# A nanobody against a bacterial Roadblock/LAMTOR2 domain

The starting design is a 121-residue nanobody whose CDR3 loop runs along an exposed strand of its target, a bacterial Roadblock/LAMTOR2 domain-containing protein. All structures and outcomes here are model predictions, untested by experiment.

Target: MADINDICSEIVRNVDGALGCAVVDLNSGLLLGVSHNVPYFTQSYLDAVAAAAVDMFRGRTVTAVEDMISNMRGSPKKHMIKEVQMTTDNTMHFMIVLPDKPNSLVVLVTSKKVNLGMGWSSLRMALPKLNPLCP

Starting nanobody: QVQLVESGGGSVQAGGSLRLSCAASGVTGDIYSMGWFRQAPGKQREFVAAIRIARGGIYYADSVKGRFTITRDNAKNTMYLQMDSLKPEDTAVYYCNAAIFEDPHHIRMYWGQGTQVTVSS

A model of the two together, with the target as the first chain:
Amino acid sequence: MADINDICSEIVRNVDGALGCAVVDLNSGLLLGVSHNVPYFTQSYLDAVAAAAVDMFRGRTVTAVEDMISNMRGSPKKHMIKEVQMTTDNTMHFMIVLPDKPNSLVVLVTSKKVNLGMGWSSLRMALPKLNPLCP
Amino acid sequence: QVQLVESGGGSVQAGGSLRLSCAASGVTGDIYSMGWFRQAPGKQREFVAAIRIARGGIYYADSVKGRFTITRDNAKNTMYLQMDSLKPEDTAVYYCNAAIFEDPHHIRMYWGQGTQVTVSS
């Protein structure tokens, strides 16, 4: 049976320009699985990328906005961000929360030459496979 | 072959304490992290606590902060969860997990089979 690492490896193989794919636990910022093909992706680098991703989905600024919305509506609204696409100087990042596992985040990092449709399509096709494997 | 074995589960009265252990064997790569999740009947598995091994860091779910303490014995690849001030809501199967480097390019996650914790009022 495939595990999280196997699914991440499949995404990396199927997306031209893919550099790595990981699943991040949004509770802790820890990596639950990783596959990458970049020699300089040290543990420190992977942790930093994971921490940045957690901040984008659950950081203080996002939480503050969610708190304001909750107060305005009179009911709790939490974890509203589901997807992020981000371009850096050298890379493209595709990030999506699992629909049925709201604390599991899938991150795909690619070169900027990536076909955006292929990046998102490959991630979305992997979600049903990842969902039963993630906490 | 990596195996995670939990022990220390059992039944206690509310307000009591238990100490869970998770021993990792068959580990050939570096351990990235170890942690605990729990699953009550009819509920999804939820995060409890985790420890990042090499770079450090200890993380707790809000529901257990101040009551649970995670520690690790580096020499034995064994992790502990001290659970104090237990509540009926803590009743669940507790699963140990570990994320381990298969090689420098791959981190793979492993689960134990779980240990039952029951807290009666």
């Amino acid at each position: 049976m495939a595990d999280i690492n196997d699914i991440c490896s499949e995404i990396v193989r199927n997306v031209d320009g893919a550099l790595g794919c990981a699943v991040v636990d949004l509770n802790s910022g820890l990596l639950l699985g990783v596959s990458h093909n970049v020699p300089y992706f040290t543990q420190s680098y992977l942790d930093a990328v994971a921490a940045a991703a957690v901040d984008m989905f659950r950081g203080r600024t996002v939480t503050a906005v969610e708190d304001m919305i909750s107060n305005m509506r009179g009911s709790p609204k939490k974890h509203m961000i589901k997807e992020v696409q981000m371009t850096t100087d050298n890379t493209m990042h595709f990030m999506i929360v699992l629909p049925d596992k709201p604390n599991s985040l899938v991150v795909l990092v690619t070169s900027k030459k990536v076909n955006l449709g292929m990046g998102w399509s490959s991630l979305r096709m992997a979600l049903p496979k990842l969902n039963p494997l993630c906490p | 072959q990596v195996q995670l074995v939990e022990s220390g589960g059992g039944s206690v009265q509310a307000g009591g304490s238990l100490r869970l252990s998770c021993a990792a064997s068959g580990v050939t790569g570096d351990i990235y992290s170890m942690g605990w999740f729990r699953q009550a009947p009819g509920k999804q598995r939820e995060f409890v606590a985790a420890i990042r091994i090499a770079r450090g860091g200890i993380y707790y779910a809000d529901s257990v902060k101040g009551r649970f303490t995670i520690t690790r014995d580096n020499a034995k690849n064994t992790m502990y969860l001290q659970m104090d001030s237990l509540k009926p809501e803590d009743t669940a199967v507790y699963y140990c997990n570990a994320a381990i480097f298969e090689d420098p390019h791959h981190i793979r996650m492993y689960w134990g089979q779980g240990t039952q914790v029951t807290v009666s009022s």

Numbering is sequential along each chain, rather than by an antibody scheme. CDR3 makes backbone hydrogen bonds with the target's Val34 and His36, and reaches its acidic Asp3 and Asp6. CDR1 and CDR2 meet the target's Leu30–Leu31 loop and the helix carrying Gln43 and Asp47, while framework residues touch its Asn27, Ser28, Asp100 and Pro135. Each round modifies the best design so far, the incumbent.

## The helix face

Round 1 changes phenylalanine 101 to tryptophan in CDR3, where the phenyl ring rests against the target's Gln43. Predicted affinity is higher, and this becomes the incumbent. Trp101 hydrogen-bonds to Gln43 and also reaches the target's Leu46, so the larger ring probably covers more of the helix.

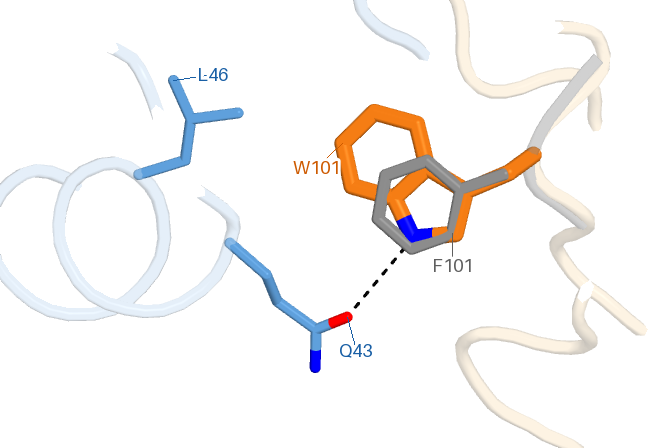
Phenylalanine 101 to tryptophan beside target Gln43 and Leu46, with the old side chain gray, the new one orange and target residues blue. Only one of the repeated predictions is pictured each time, with dashes for its possible hydrogen bonds; the text goes by what most predictions agree on, which may be fewer bonds.

Round 2 takes arginine 52 to tyrosine in CDR2. The arginine lies against the target's Leu30 and forms a salt bridge with its Asp47. The predicted loss is large, and the incumbent stays. No reliable pose emerges, but a neutral ring cannot replace the charge pairing, which is a plausible cause.

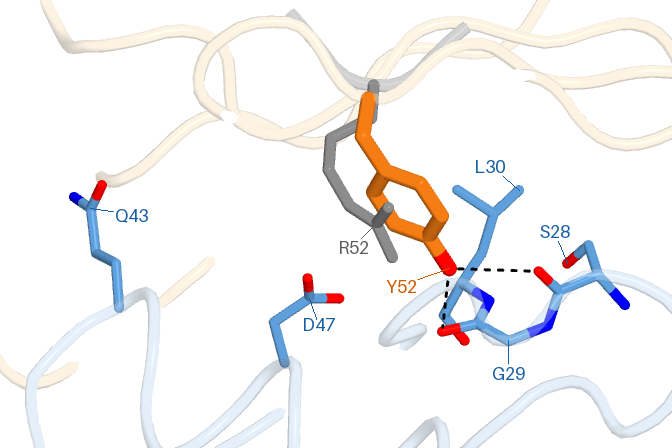
Arginine 52 to tyrosine near target Leu30, Gln43 and Asp47.

Round 3 combines tyrosine 32 to leucine, arginine 52 to serine, arginine 55 to lysine and arginine 108 to tyrosine. The binder's Tyr32, in CDR1, touches the target's Leu30, Leu31, Gln43 and Asp47, hydrogen-bonding to Asp47 and the Leu31 backbone. Arg52 and Arg55 pair with that same aspartate, and Arg108 with the target's Asp3 and Asp6. The set is expected to reduce affinity sharply and is dropped. The complex cannot be modelled with confidence, and no single substitution can be blamed.

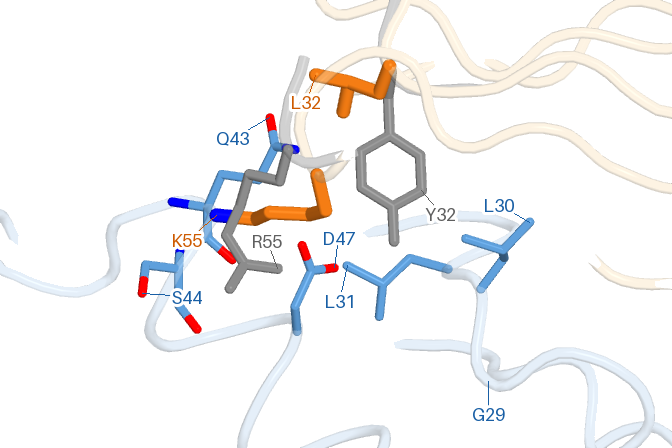
Tyrosine 32 to leucine and arginine 55 to lysine, laid onto the earlier design's pose near target Leu31, Gln43 and Asp47.

## Along the exposed strand

Round 4 brings serine 33 to tyrosine, glutamate 102 to phenylalanine, histidine 105 to methionine and histidine 106 to phenylalanine. In that order, the old residues contact the target's Leu30, Asn5, His36 and Ser35, all but the serine making hydrogen bonds. Predicted affinity is far lower, so none is kept. The binder's placement becomes uncertain, perhaps because so much nonpolar bulk arrives at a largely polar surface.

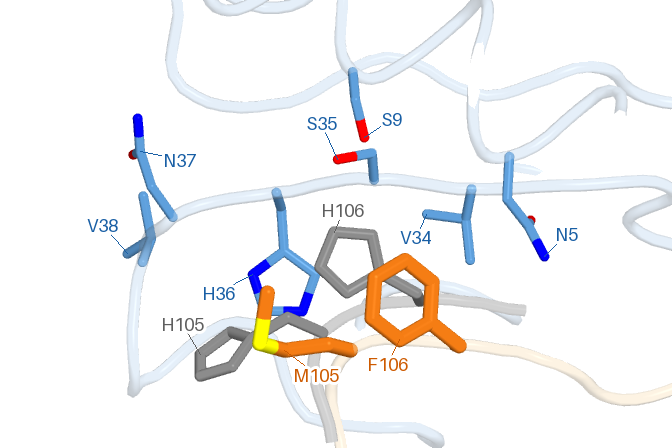
Histidine 105 to methionine and histidine 106 to phenylalanine near target Asn5, Ser35 and His36.

Round 5 changes isoleucine 107 to tyrosine. The isoleucine sits on the target's Leu31, Gly33 and Val34, pairing backbone to backbone with Val34. The modelled interface deteriorates badly, and the isoleucine stays. Tyr107 touches the same residues and finds hydrogen bonds to the target's Asn5 and Leu31, but the Val34 pairing disappears, as does the bond from the binder's Tyr32 to Leu31. The ring seems too large to let the backbones meet.

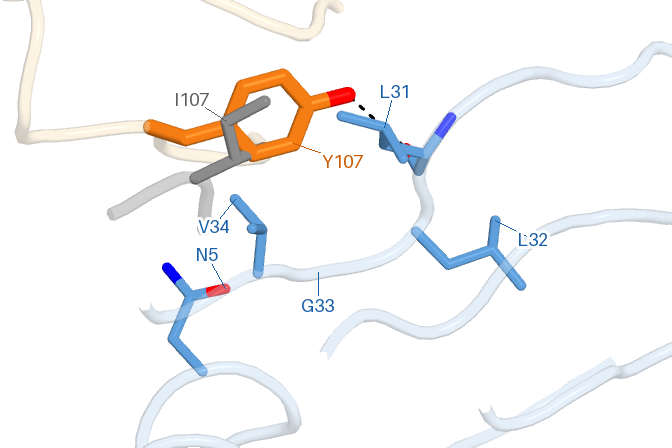
Isoleucine 107 to tyrosine among target Asn5, Leu31, Gly33 and Val34.

## The leucine loop and the acidic patches

In round 6 the substitution is tyrosine 32 to asparagine, at the residue bridging the target's leucine loop and Asp47. It is predicted to impair binding severely and is discarded. The binder's Asn32 only grazes the target, and Arg55 loses its salt bridge to Asp47. Asparagine can make hydrogen bonds but is probably too short to span this site.

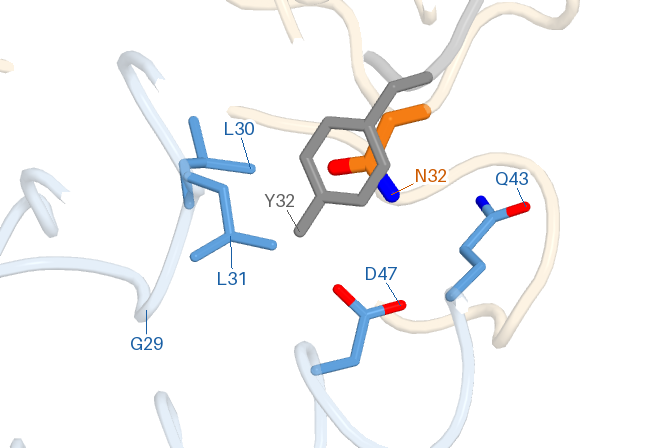
Tyrosine 32 to asparagine near target Leu30, Leu31, Gln43 and Asp47.

Round 7 tries tyrosine 32 to histidine, placing a different ring between the target's Leu31 and Asp47. A large predicted loss leaves the incumbent in place. With no dependable pose to inspect, one can only infer that the smaller ring lacks tyrosine's reach and hydroxyl.

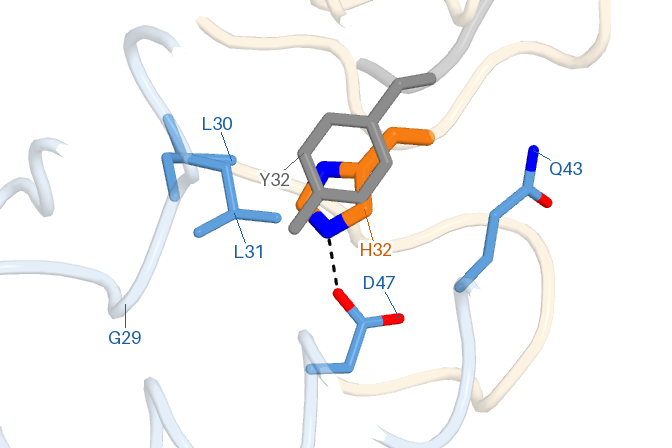
Tyrosine 32 to histidine near target Leu30, Leu31, Gln43 and Asp47.

Round 8 swaps arginine 108 to lysine in CDR3, where the arginine touches the target's Asn5 and forms salt bridges with its Asp3 and Asp6. Predicted affinity is about the same, and the arginine remains. Lys108 engages only Asp3, suggesting that a positive charge here serves without arginine's wider network.

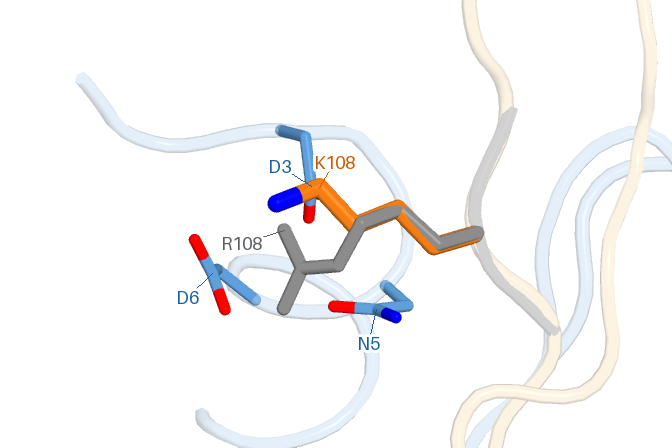
Arginine 108 to lysine beside target Asp3, Asn5 and Asp6.

Round 9 changes alanine 50 to leucine in CDR2, where the methyl group only brushes the target's Leu30. This is expected to reduce affinity greatly and is not adopted. The model finds no convincing arrangement. Leucine may crowd the neighbouring binder residues that already cover Leu30.

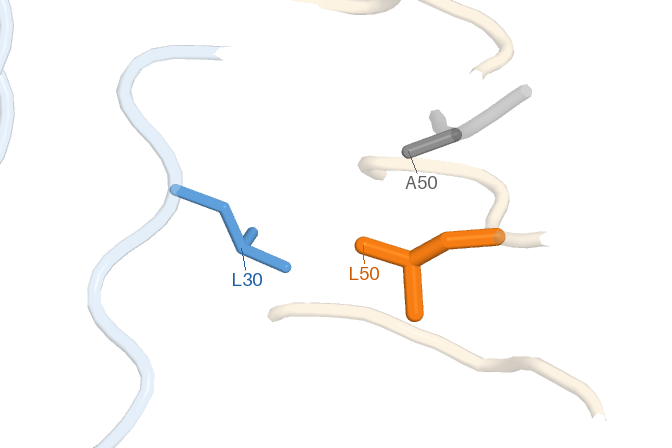
Alanine 50 to leucine next to target Leu30.

Round 10 takes tyrosine 32 to glycine, removing the side chain that contacts the target's Leu30, Leu31, Gln43 and Asp47. Predicted affinity falls steeply, and the tyrosine stays. No trustworthy pose results, consistent with losing both the ring's packing and its hydrogen bonding.

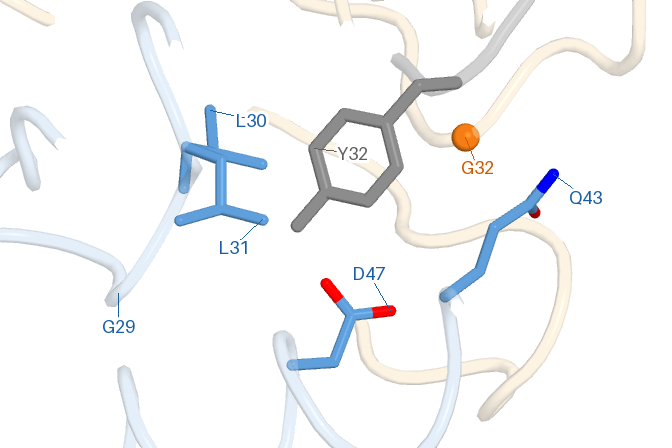
Tyrosine 32 to glycine near target Leu30, Leu31, Gln43 and Asp47.

## The strand and its neighbours

Round 11 changes histidine 105 to alanine. The histidine lies against the target's His36, bonding to that residue's backbone through both its own backbone and its side chain. The result is a predicted loss, so the incumbent holds. Ala105 keeps the backbone pairing and some contact with His36, but the side-chain bond is gone. A methyl group probably offers this end of the strand too little.

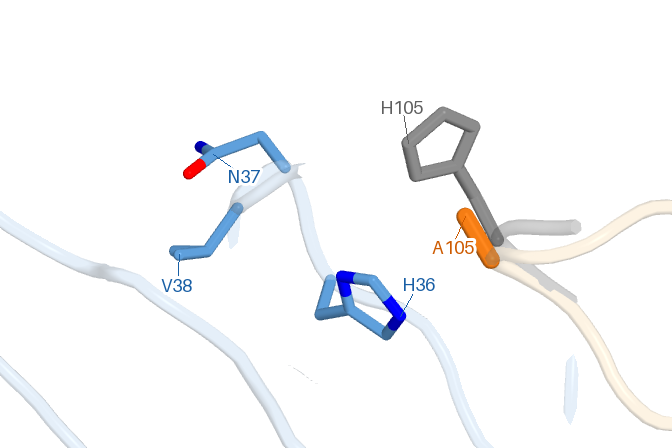
Histidine 105 to alanine beside target His36, Asn37 and Val38.

Round 12 makes isoleucine 107 to leucine, at the position resting on the target's Leu31, Gly33 and Val34. It is predicted to improve binding and joins Trp101 in the incumbent. Leu107 preserves those contacts and the Val34 backbone pairing. Nearby, Trp101 gains contact with Val34 and gives up its hydrogen bond to the target's Gln43, while His106 loses its bond to the target's Ser35. The contacts do not clearly explain the gain, though leucine's branching may fit better.

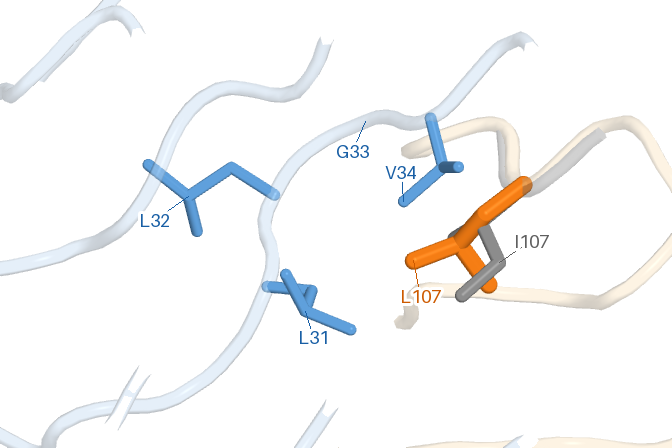
Isoleucine 107 to leucine against target Leu31, Gly33 and Val34.

Round 13 changes tyrosine 32 to aspartate, where the tyrosine still touches the target's Leu30 and hydrogen-bonds to its Leu31 and Asp47. Predicted affinity is much lower, and the variant is set aside. The binder's Asp32 makes neither bond and sits close to Asp47, so charge repulsion likely compounds the loss of the ring.

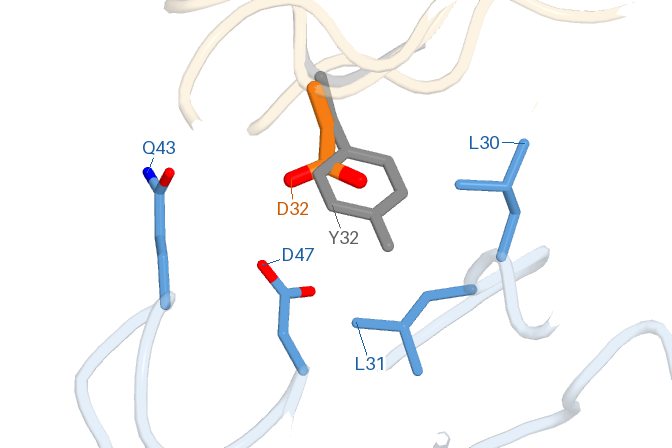
Tyrosine 32 to aspartate near target Leu31 and Asp47.

Round 14 groups alanine 50 to leucine, arginine 52 to histidine, histidine 105 to threonine and histidine 106 to serine. Ala50 skims the target's Leu30, Arg52 pairs with its Asp47, His105 bonds to its His36, and His106 lies against its Asn5 and Ser35. The modelled interface deteriorates markedly, and the incumbent is retained. Leu50 and His52 both touch Leu30, but the salt bridge from position 52 is gone. Thr105 lacks the histidine's side-chain bonds, and Ser106 hardly reaches the target. Any of these could contribute, and Leu50 already carries a large predicted loss on its own.

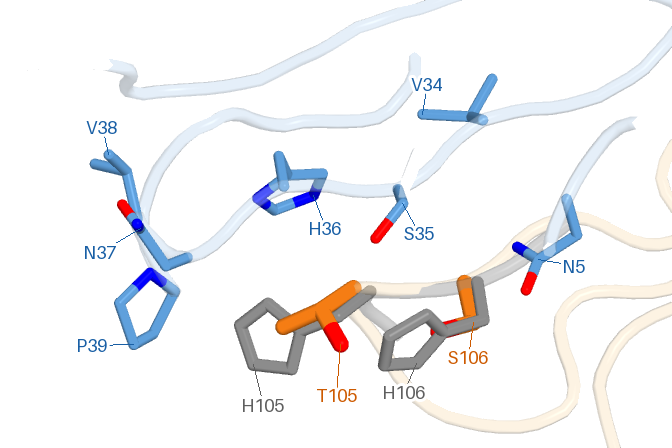
Histidine 105 to threonine and histidine 106 to serine near target Asn5, Ser35 and His36.

Round 15 combines aspartate 30 to glutamate, histidine 105 to tyrosine, histidine 106 to asparagine and methionine 109 to leucine. The binder's Asp30, in CDR1, has no stable contact. The histidines meet the target's His36, Asn5 and Ser35, and Met109 rests on its Leu32. Together they give a predicted gain, and all enter the incumbent. The longer Glu30 hydrogen-bonds to the target's Gln43, and Tyr105 keeps the His36 pairing while extending over the target's Asn37 and Pro39. Asn106 and the unchanged Arg108 both hydrogen-bond to Asn5, and Leu109 stays on Leu32. These added contacts plausibly help, but the credit cannot be divided.

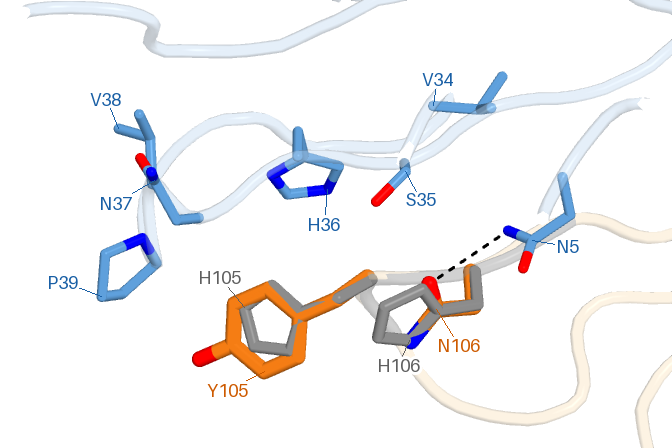
Histidine 105 to tyrosine and histidine 106 to asparagine near target Asn5, His36, Asn37 and Pro39.

## Around the rim

Round 16 changes tyrosine 105 to lysine, replacing the ring that covers the target's His36, Asn37 and Pro39. Predicted affinity barely moves, and the tyrosine is kept. Lys105 lets go of Pro39 but retains the other contacts and the backbone pairing, which suggests that reach matters more here than aromaticity.

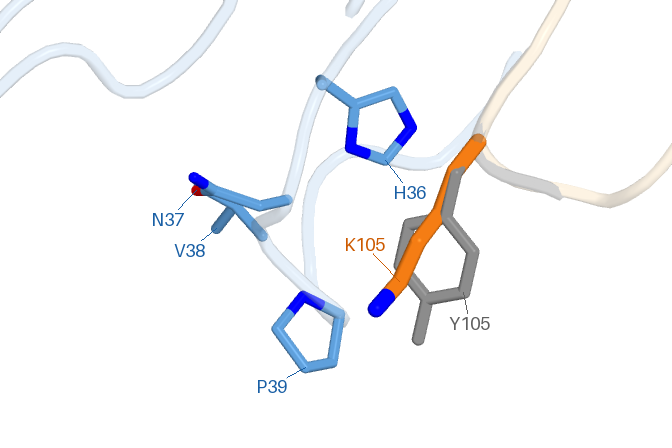
Tyrosine 105 to lysine alongside target His36, Asn37 and Pro39.

Round 17 takes leucine 109 to phenylalanine, at the CDR3 contact with the target's Leu32. No real change in affinity is expected, and the incumbent stands. Phe109 rests on the same residue, so this spot appears to accept nonpolar side chains of different shapes.

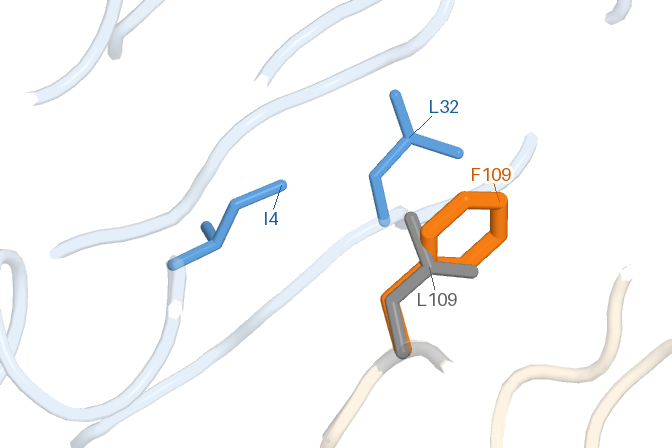
Leucine 109 to phenylalanine near target Ile4 and Leu32.

Round 18 changes arginine 55 to serine in CDR2. The arginine touches the target's Ser44 and forms a salt bridge with its Asp47. Predicted binding is essentially unchanged, so the arginine stays. Ser55 makes no lasting contact, while Arg52 adds a hydrogen bond to the target's Gln43. With Arg52 still paired to Asp47, the bridge from position 55 may be redundant.

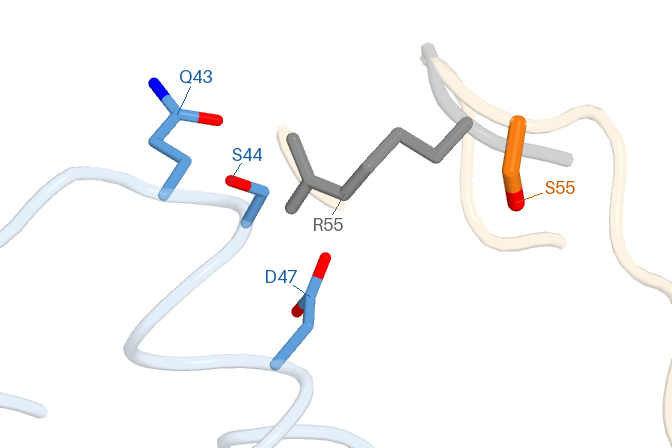
Arginine 55 to serine near target Gln43, Ser44 and Asp47.

## What the target wants

The best design is the incumbent from round 15, carrying Glu30, Trp101, Tyr105, Asn106, Leu107 and Leu109. Its interface is modelled with confidence, and its predicted affinity is far higher than that of the start.

Final nanobody: QVQLVESGGGSVQAGGSLRLSCAASGVTGEIYSMGWFRQAPGKQREFVAAIRIARGGIYYADSVKGRFTITRDNAKNTMYLQMDSLKPEDTAVYYCNAAIWEDPYNLRLYWGQGTQVTVSS

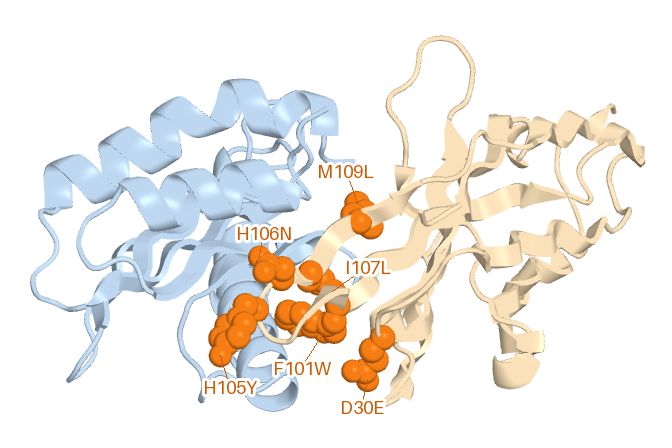
The whole final complex, with the target pale blue, the binder pale orange and side chains that differ from the start as orange spheres.

The predictions favor a binder that holds the target's leucine loop and Asp47 together. That means tyrosine at binder position 32, supplying a ring and a far-reaching hydroxyl, and arginine at 52 for the salt bridge. They also favor CDR3 backbone pairing with the target's Val34 and His36, with leucine at 107 and a large tryptophan at 101 covering the target's Val34, Gln43 and Leu46.

The edges allow more choice. Binder position 105 does well with tyrosine or lysine, 108 with either arginine or lysine, and 109 with leucine or phenylalanine, while 55 can give up its charge. The binder's Glu30 and Asn106 add hydrogen bonds but are supported only as part of a group.

The predictions argue against shortening the binder's Tyr32, placing an acid beside the target's Asp47, or removing the charge at binder position 52. They also disfavor leucine in place of the small Ala50, trimming 105 to alanine, and a bulky ring at 107 that disrupts the backbone pairing.